User: The target is a DUF306 domain-containing protein from Bacteroidota: MINRFLLIFALVTFFCCQKEDFQNNLAETILGNWNIEEGGNFFFEKDSFSASLGCNTFFGEIKITDETINFYLIASTKIGCNDQLRQLEEQFVLLLENSTLIFNIDENLAKLYNSERELIFTLYRK

The starting design is an 88-residue minibinder: NPRRRRPPDPPDPDQIAVVINLANARRIYAALRNMSMSELAEALAAVLKPLDPDVDVAQEDDKIVIVLKKKYLAKMFEIVREFAKSQR

Computed backbone of the complex, before any changes:
Amino acid sequence: MINRFLLIFALVTFFCCQKEDFQNNLAETILGNWNIEEGGNFFFEKDSFSASLGCNTFFGEIKITDETINFYLIASTKIGCNDQLRQLEEQFVLLLENSTLIFNIDENLAKLYNSERELIFTLYRK
Amino acid sequence: NPRRRRPPDPPDPDQIAVVINLANARRIYAALRNMSMSELAEALAAVLKPLDPDVDVAQEDDKIVIVLKKKYLAKMFEIVREFAKSQR
Repeated sequence: MINRFLLIFALVTFFCCQKEDFQNNLAETILGNWNIEEGGNFFFEKDSFSASLGCNTFFGEIKITDETINFYLIASTKIGCNDQLRQLEEQFVLLLENSTLIFNIDENLAKLYNSERELIFTLYRK
Repeated sequence: NPRRRRPPDPPDPDQIAVVINLANARRIYAALRNMSMSELAEALAAVLKPLDPDVDVAQEDDKIVIVLKKKYLAKMFEIVREFAKSQR
């Protein structure tokens, strides 16, 4: 009886470890360099991001959990941009501020949605 | 009227201006919600002075602008991040 309980504990512990590894692997799929379909790039690390739309550099603190990204702090350089880029950058910050992003990755393609399931970004792995 | 607040001087070539957006942090951390943006700028200036004695921190609308030596950019962001967390 005791030996069978120890065996069951070992199997359960083994499966729990594998589950955590699978979830960590999903979060790892978004890491790295991505091109934004409409122009610009994202770079995701474990706890931070950077991005550019062609003028200022954005960077900040994120938390990636399973298939979600939360942006806690958003910083940027303060370079003057043409009006179109300025408006794009203002919109970009609003999209990050107001959304938990949910990502779906198929190899080199990532689609990022807000919590209302609206597509926010289409990314191609660089 | 010469004592009125003026826009910050342009940064020296070894400095950089950074805009910090705290909207999400203010939504998450109750102590940050209770501080005005000018109080946040003063508090951030105080925690950044040990890193860069020439740091300038000012409110611009609903954001914070930090001017400091470029070499401290990464460390400045670490300090800002930890400041926001400590205000929980």

Where do they meet?

Model: The binder's first strand pairs with the target's backbone at Ile74, Ser76 and Lys78. Its first helix lies by target Tyr72 and Glu97, and its fourth covers target Phe59, Gly60 and Glu61. All structures and effects on binding here are computed estimates, untested by experiment. Each design is made from the incumbent, the best so far.

User: Binder Ile20, in the first strand, rests on target Ala75. Binder Arg81, in the fourth helix, touches target Leu73 and forms a salt bridge with target Glu61. Does Ile20 to Ala with Arg81 to Tyr leave binding unchanged?

Model: No, predicted binding falls sharply. Ala20 only grazes the target, and Tyr81 meets target Glu61 without a salt bridge. Lost packing and lost charge pairing could both contribute.

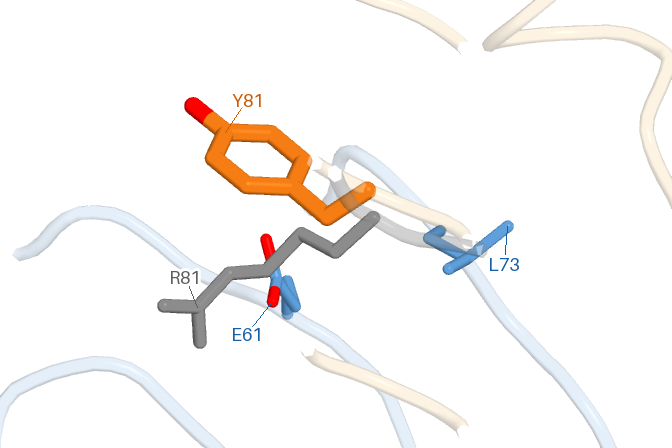
Arg81 to Tyr by target Glu61 and Leu73, with the old side chain gray, the new one orange and target residues blue. Only one of the repeated predictions is pictured each time, with dashes for its possible hydrogen bonds; the text follows the consensus of the predictions, so the two can differ.

User: Binder Val19, in the first strand, pairs backbones with target Ser76 and leans on target Lys78. Does Val19 to Glu favor binding or disfavor it?

Model: Neither, by prediction, so the starting design stays. Glu19 keeps those contacts and adds a salt bridge to target Lys78. Perhaps the cost of drawing the charges away from water offsets their attraction.

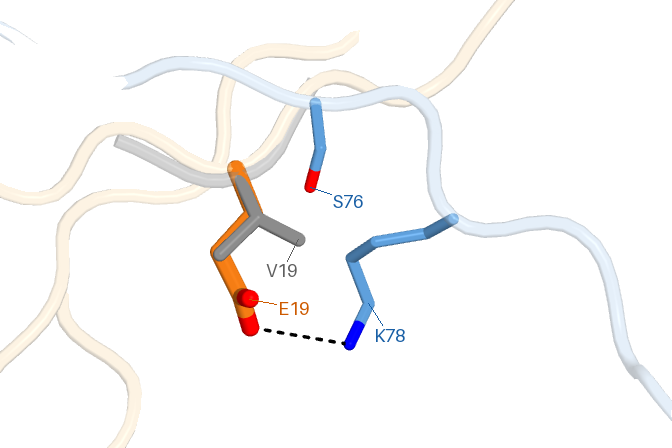
Val19 to Glu by target Ser76 and Lys78.

User: Binder Glu60, in the second strand, has a salt bridge to target Lys78. What does Glu60 to Gln do to affinity?

Model: It raises predicted affinity, and this design becomes the incumbent. Gln60 hardly reaches target Lys78. Binder Ile28 gains target Glu61 and Ile74, and binder Asn24 moves a hydrogen bond from the backbone of target Phe71 to that of Leu73, while the first strand loses some packing. Releasing the bridge may let the first helix settle better.

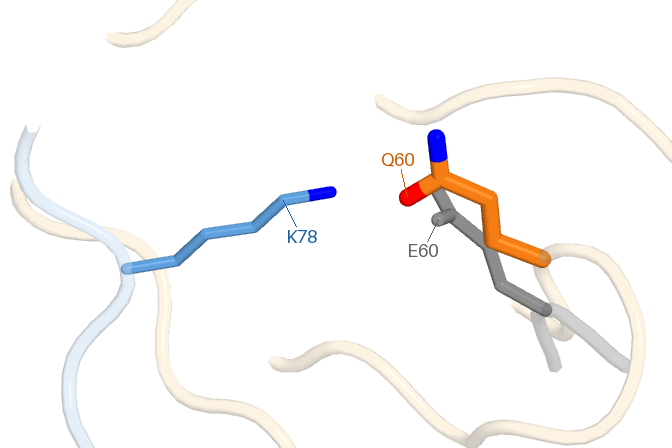
Glu60 to Gln by target Lys78, with the old binder laid onto the new pose.

User: Binder Asn21, in a loop, lies against target Ile74 and pairs with its backbone. What would you expect from Asn21 to Ser?

Model: Probably weaker binding, as modelled. Ser21 keeps the backbone pairing and hydrogen bonds to target Glu97, but stops packing against target Ile74. The shorter side chain may fill this spot less well.

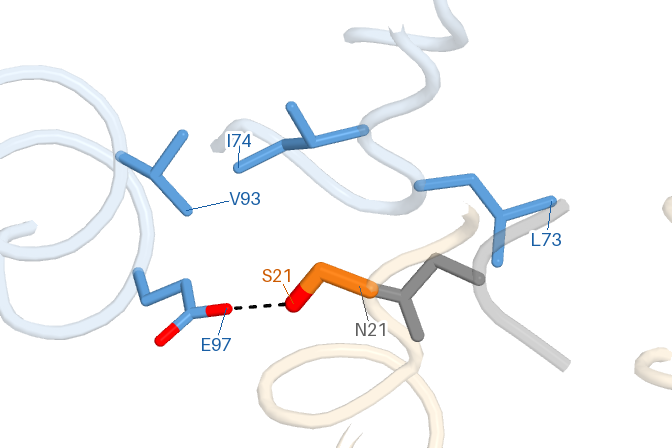
Asn21 to Ser among target Leu73, Ile74, Val93 and Glu97.

User: Binder Val19 still meets target Ser76 and Lys78, while binder Leu22, in the first helix, has no lasting contact. What is the net effect of Val19 to Glu with Leu22 to Arg?

Model: No net effect on predicted binding, so neither is kept. Glu19 again bridges to target Lys78. Arg22 finds no stable partner on the target, which may be why its charge adds nothing evident.

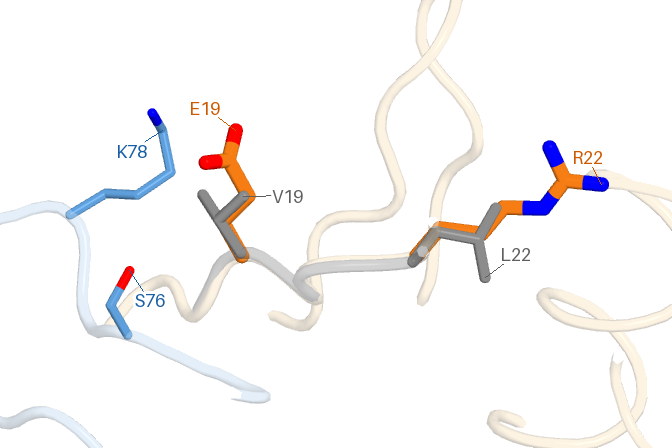
Val19 to Glu and Leu22 to Arg, with target Ser76 and Lys78.

User: Binder Arg27, in the first helix, just brushes target Tyr72 and Asn98. Is Arg27 to Ala expected to keep, gain or lose binding?

Model: It is expected to keep it, and the incumbent stands. Ala27 makes no consistent contact, suggesting that the arginine's glancing touches contribute little.

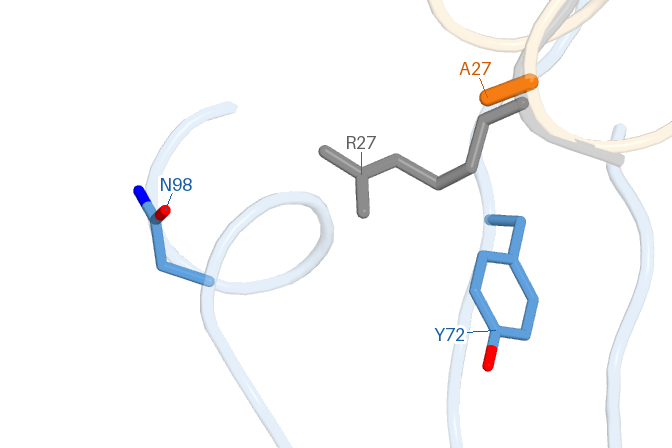
Arg27 to Ala by target Tyr72 and Asn98.

User: Binder Val18, in the first strand, skims target Ala75, Ser76 and Thr77. Binder Asn24, in the first helix, hydrogen bonds to the backbone of target Leu73 and Glu97. Does Val18 to Gln with Asn24 to Gln leave binding unchanged?

Model: No, predicted binding drops steeply. The binder cannot be placed reliably, so its new contacts are unknown. A longer amide at 24 might misfit, or losing valine might weaken the strand, but neither mutation is isolated.

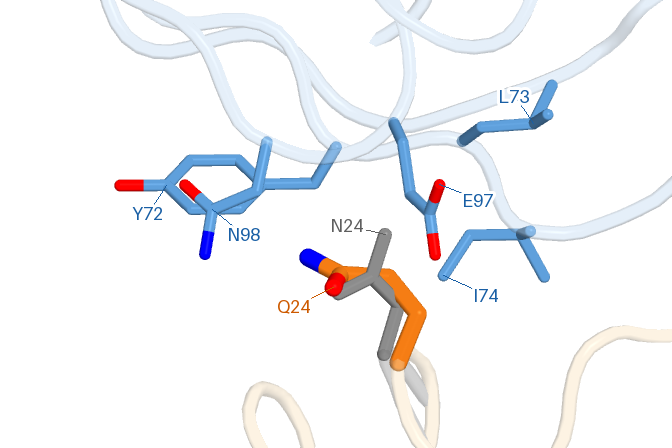
Asn24 to Gln laid onto the earlier pose, by target Tyr72, Leu73, Ile74, Glu97 and Asn98.

User: Binder Phe77, in the fourth helix, sits on target Phe59, Gly60 and Ile74. Does Phe77 to Glu, with the backbone-binding Asn24 changed to His, favor binding or disfavor it?

Model: The pair strongly disfavors it in the prediction. His24 bonds to the backbone of target Glu97 and Asn98, Glu77 retains only target Phe59, and binder Arg81 loses its salt bridge. A charge on this nonpolar patch is plausibly costly, though the histidine may share the blame.

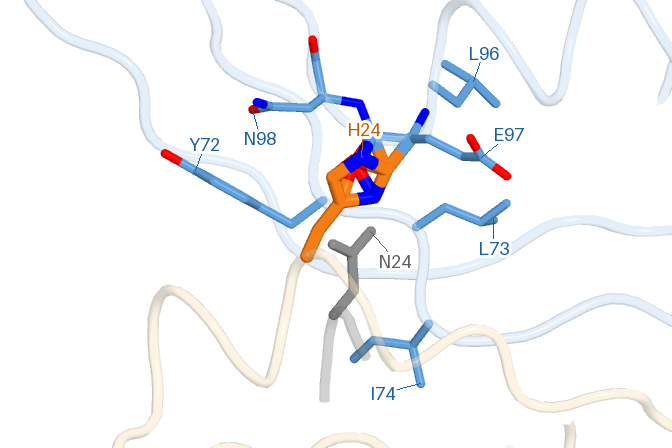
Asn24 to His among target Tyr72, Leu73, Ile74, Leu96, Glu97 and Asn98.

User: Binder Tyr29, in a loop, presses against target Glu61 and hydrogen bonds to it. What does Tyr29 to Leu do to affinity?

Model: It greatly reduces predicted affinity. Leu29 has no hydroxyl to donate and holds no contact. Binder Arg81 also loses its bridge to target Glu61, and binder Phe77 loses some packing, so the tyrosine seems to brace this whole region.

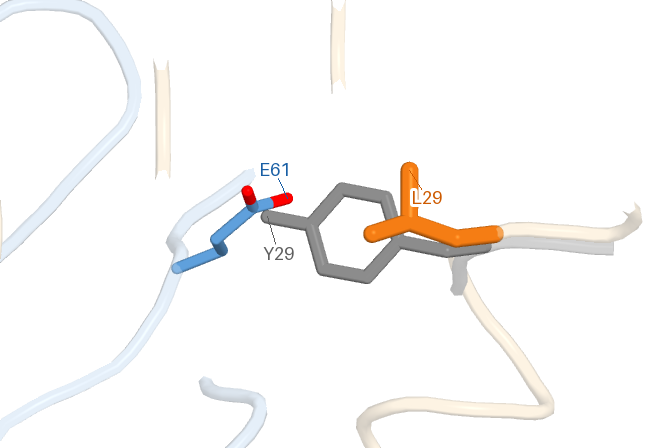
Tyr29 to Leu by target Glu61.

User: The binder's own Leu73, in the fourth helix, nestles against target Phe59 and Thr77. What would you expect from Leu73 to His?

Model: Much weaker binding is predicted. His73 keeps target Phe59 but loses target Thr77, and binder Ile16 leaves target Ile79. A flat, polar ring probably fits here less well than a branched hydrocarbon.

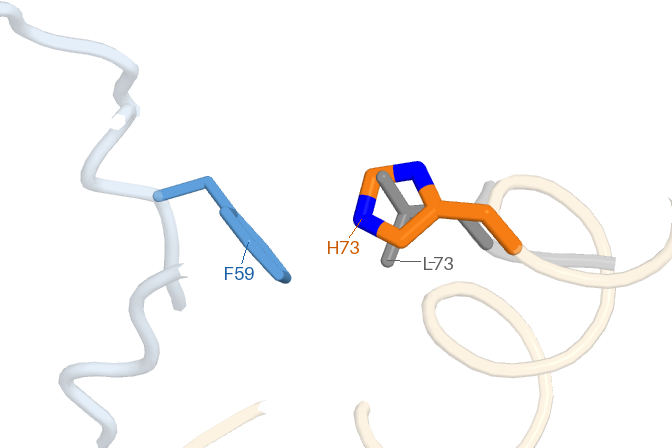
Binder Leu73 to His by target Phe59, with the old binder laid onto the new pose.

User: In the first helix, binder Arg27 grazes target Tyr72 and Asn98, while binder Ile28 contacts target Glu61, Tyr72 and Ile74. What is the net effect of Arg27 to Leu with Ile28 to Leu?

Model: A large net loss in modelled binding. Leu27 takes over target Glu61 and Ile74, Leu28 disengages, and binder Tyr29 loses its hydrogen bond. The helix may be seated differently, through either mutation or both.

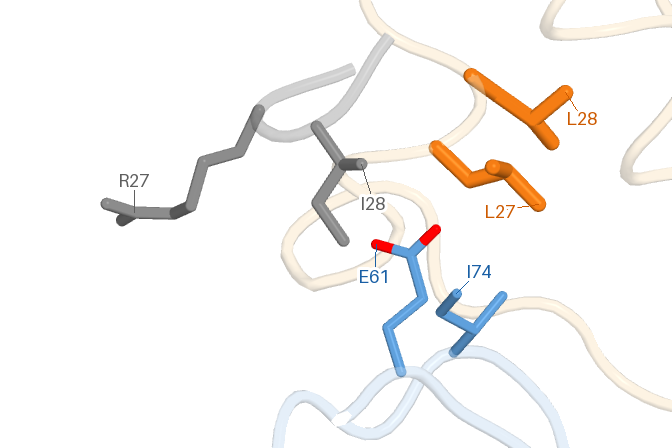
Arg27 to Leu and Ile28 to Leu by target Glu61 and Ile74, with the old binder laid onto the new pose.

User: Binder Asn24 holds the backbone of target Leu73 and Glu97, and binder Phe77 covers target Phe59, Gly60 and Ile74. Should Asn24 to Gln with Phe77 to Thr keep, gain or lose binding?

Model: It is expected to lose binding. Gln24 makes only faint contact, without those hydrogen bonds, and Thr77 reaches just target Phe59. Glutamine may be too long and threonine too small, but their effects cannot be separated.

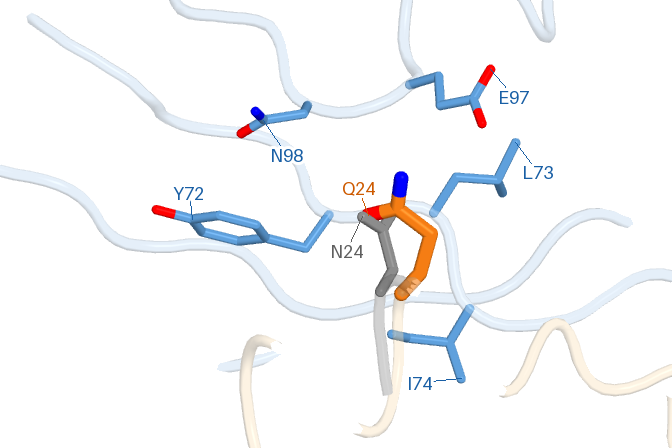
Asn24 to Gln among target Tyr72, Leu73, Ile74, Glu97 and Asn98.

User: Binder Asn24 has those same hydrogen bonds, and binder Ile66, in the third strand, has no regular target contact. Does Asn24 to Ser with Ile66 to Val leave binding unchanged?

Model: No, predicted binding goes down. The binder shifts, Ser24 bonds to the backbone of target Phe71 and Glu97, and binder Ile28 loses target Glu61 and Ile74. The shorter serine may pull the helix out of place, although Val66, still off the interface, could act through the fold.

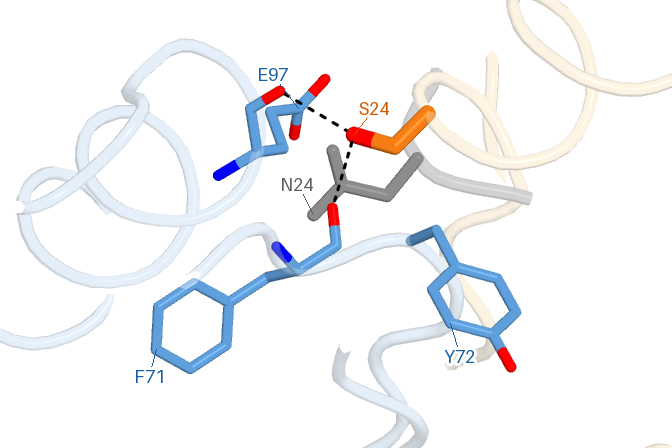
Asn24 to Ser by target Phe71, Tyr72 and Glu97, with the old binder laid onto the new pose.

User: Binder Val19 touches target Ser76 and Lys78, and binder Lys70, in a loop, has no settled contact. Does Val19 to Glu with Lys70 to Arg favor binding or disfavor it?

Model: It favors predicted binding, and both mutations join Gln60 in the incumbent. Glu19 bridges to target Lys78, Arg70 lightly touches target Ile79, and binder Arg81 gains target Asp47. Since Glu19 makes little difference in earlier designs, Arg70 or the combination may be responsible, but the contacts do not clearly explain the gain.

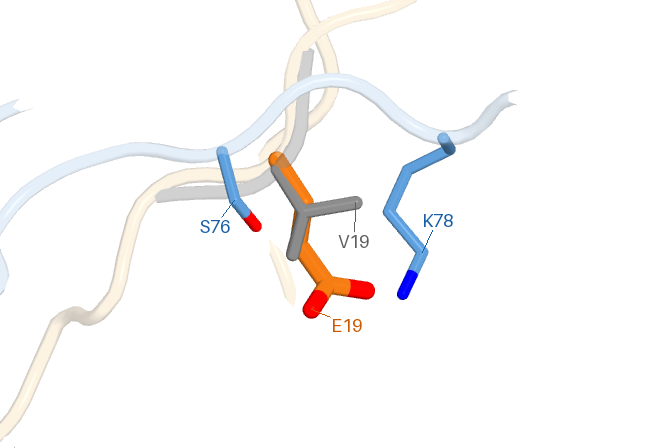
Val19 to Glu by target Ser76 and Lys78.

User: Binder Phe77 still lies on target Phe59, Gly60 and Ile74. What does Phe77 to Tyr do to affinity?

Model: It reduces predicted affinity severely. Tyr77 hydrogen bonds to the backbone of target Glu61 and Leu73, but the pose moves. Binder Asn24 loses its bond to target Leu73, and binder Tyr29 its bond to target Glu61. Satisfying the added hydroxyl seems to displace more valuable contacts.

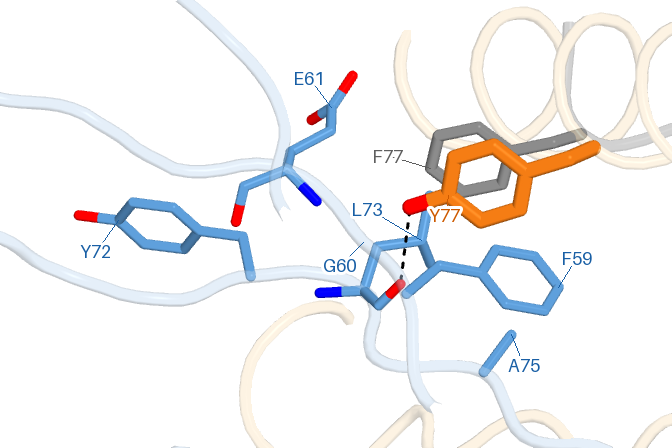
Phe77 to Tyr by target Phe59, Gly60, Glu61, Leu73 and Ala75, with the old binder laid onto the new pose.

User: Binder Asn21 rests on target Ile74, and binder Asn24 bonds to target Leu73 and Glu97. What would you expect from Asn21 to Ser with Asn24 to Thr?

Model: Far weaker predicted binding. Ser21 again trades packing against target Ile74 for a bond to target Glu97, Thr24 meets target Tyr72 without the former hydrogen bonds, and the binder shifts. Ser21 is unfavorable alone in an earlier design, and Thr24 probably adds to the loss.

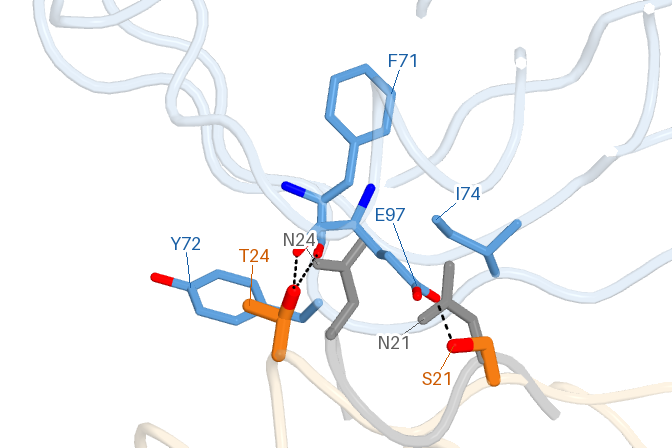
Asn21 to Ser and Asn24 to Thr by target Phe71, Tyr72, Ile74 and Glu97, with the old binder laid onto the new pose.

User: Which design is best overall?

Model: The one carrying Val19 to Glu, Glu60 to Gln and Lys70 to Arg, which has a confidently modelled interface and is predicted to bind far better than the start: NPRRRRPPDPPDPDQIAVEINLANARRIYAALRNMSMSELAEALAAVLKPLDPDVDVAQQDDKIVIVLKRKYLAKMFEIVREFAKSQR

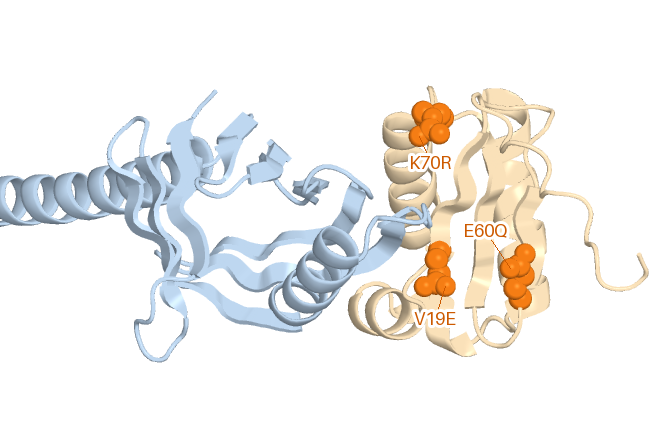
The final complex, with the target pale blue, the binder pale orange and side chains that differ from the start as orange spheres.

User: What does this target want from a binder?

Model: The predictions favor backbone pairing from binder positions 17, 19 and 21 to target Lys78, Ser76 and Ile74, with nonpolar binder Leu73 and Phe77 over target Phe59. They favor Asn at binder 21 for packing, and Tyr at 29 to hydrogen bond with target Glu61. Binder Asn24 on the target's backbone, Ile28 on target Tyr72 and Arg81 opposite target Glu61 also look worth keeping, though each is changed only alongside another mutation. At the margins, binder Gln60 is preferred to Glu, Glu19 with Arg70 helps as a pair, and position 27 tolerates Ala.

The predictions argue against polar groups at binder 73 or 77, even an added hydroxyl, and against resizing the asparagines at 21 and 24. A new salt bridge or hydrogen bond is no assurance of better predicted binding, especially when it moves the rest of the interface.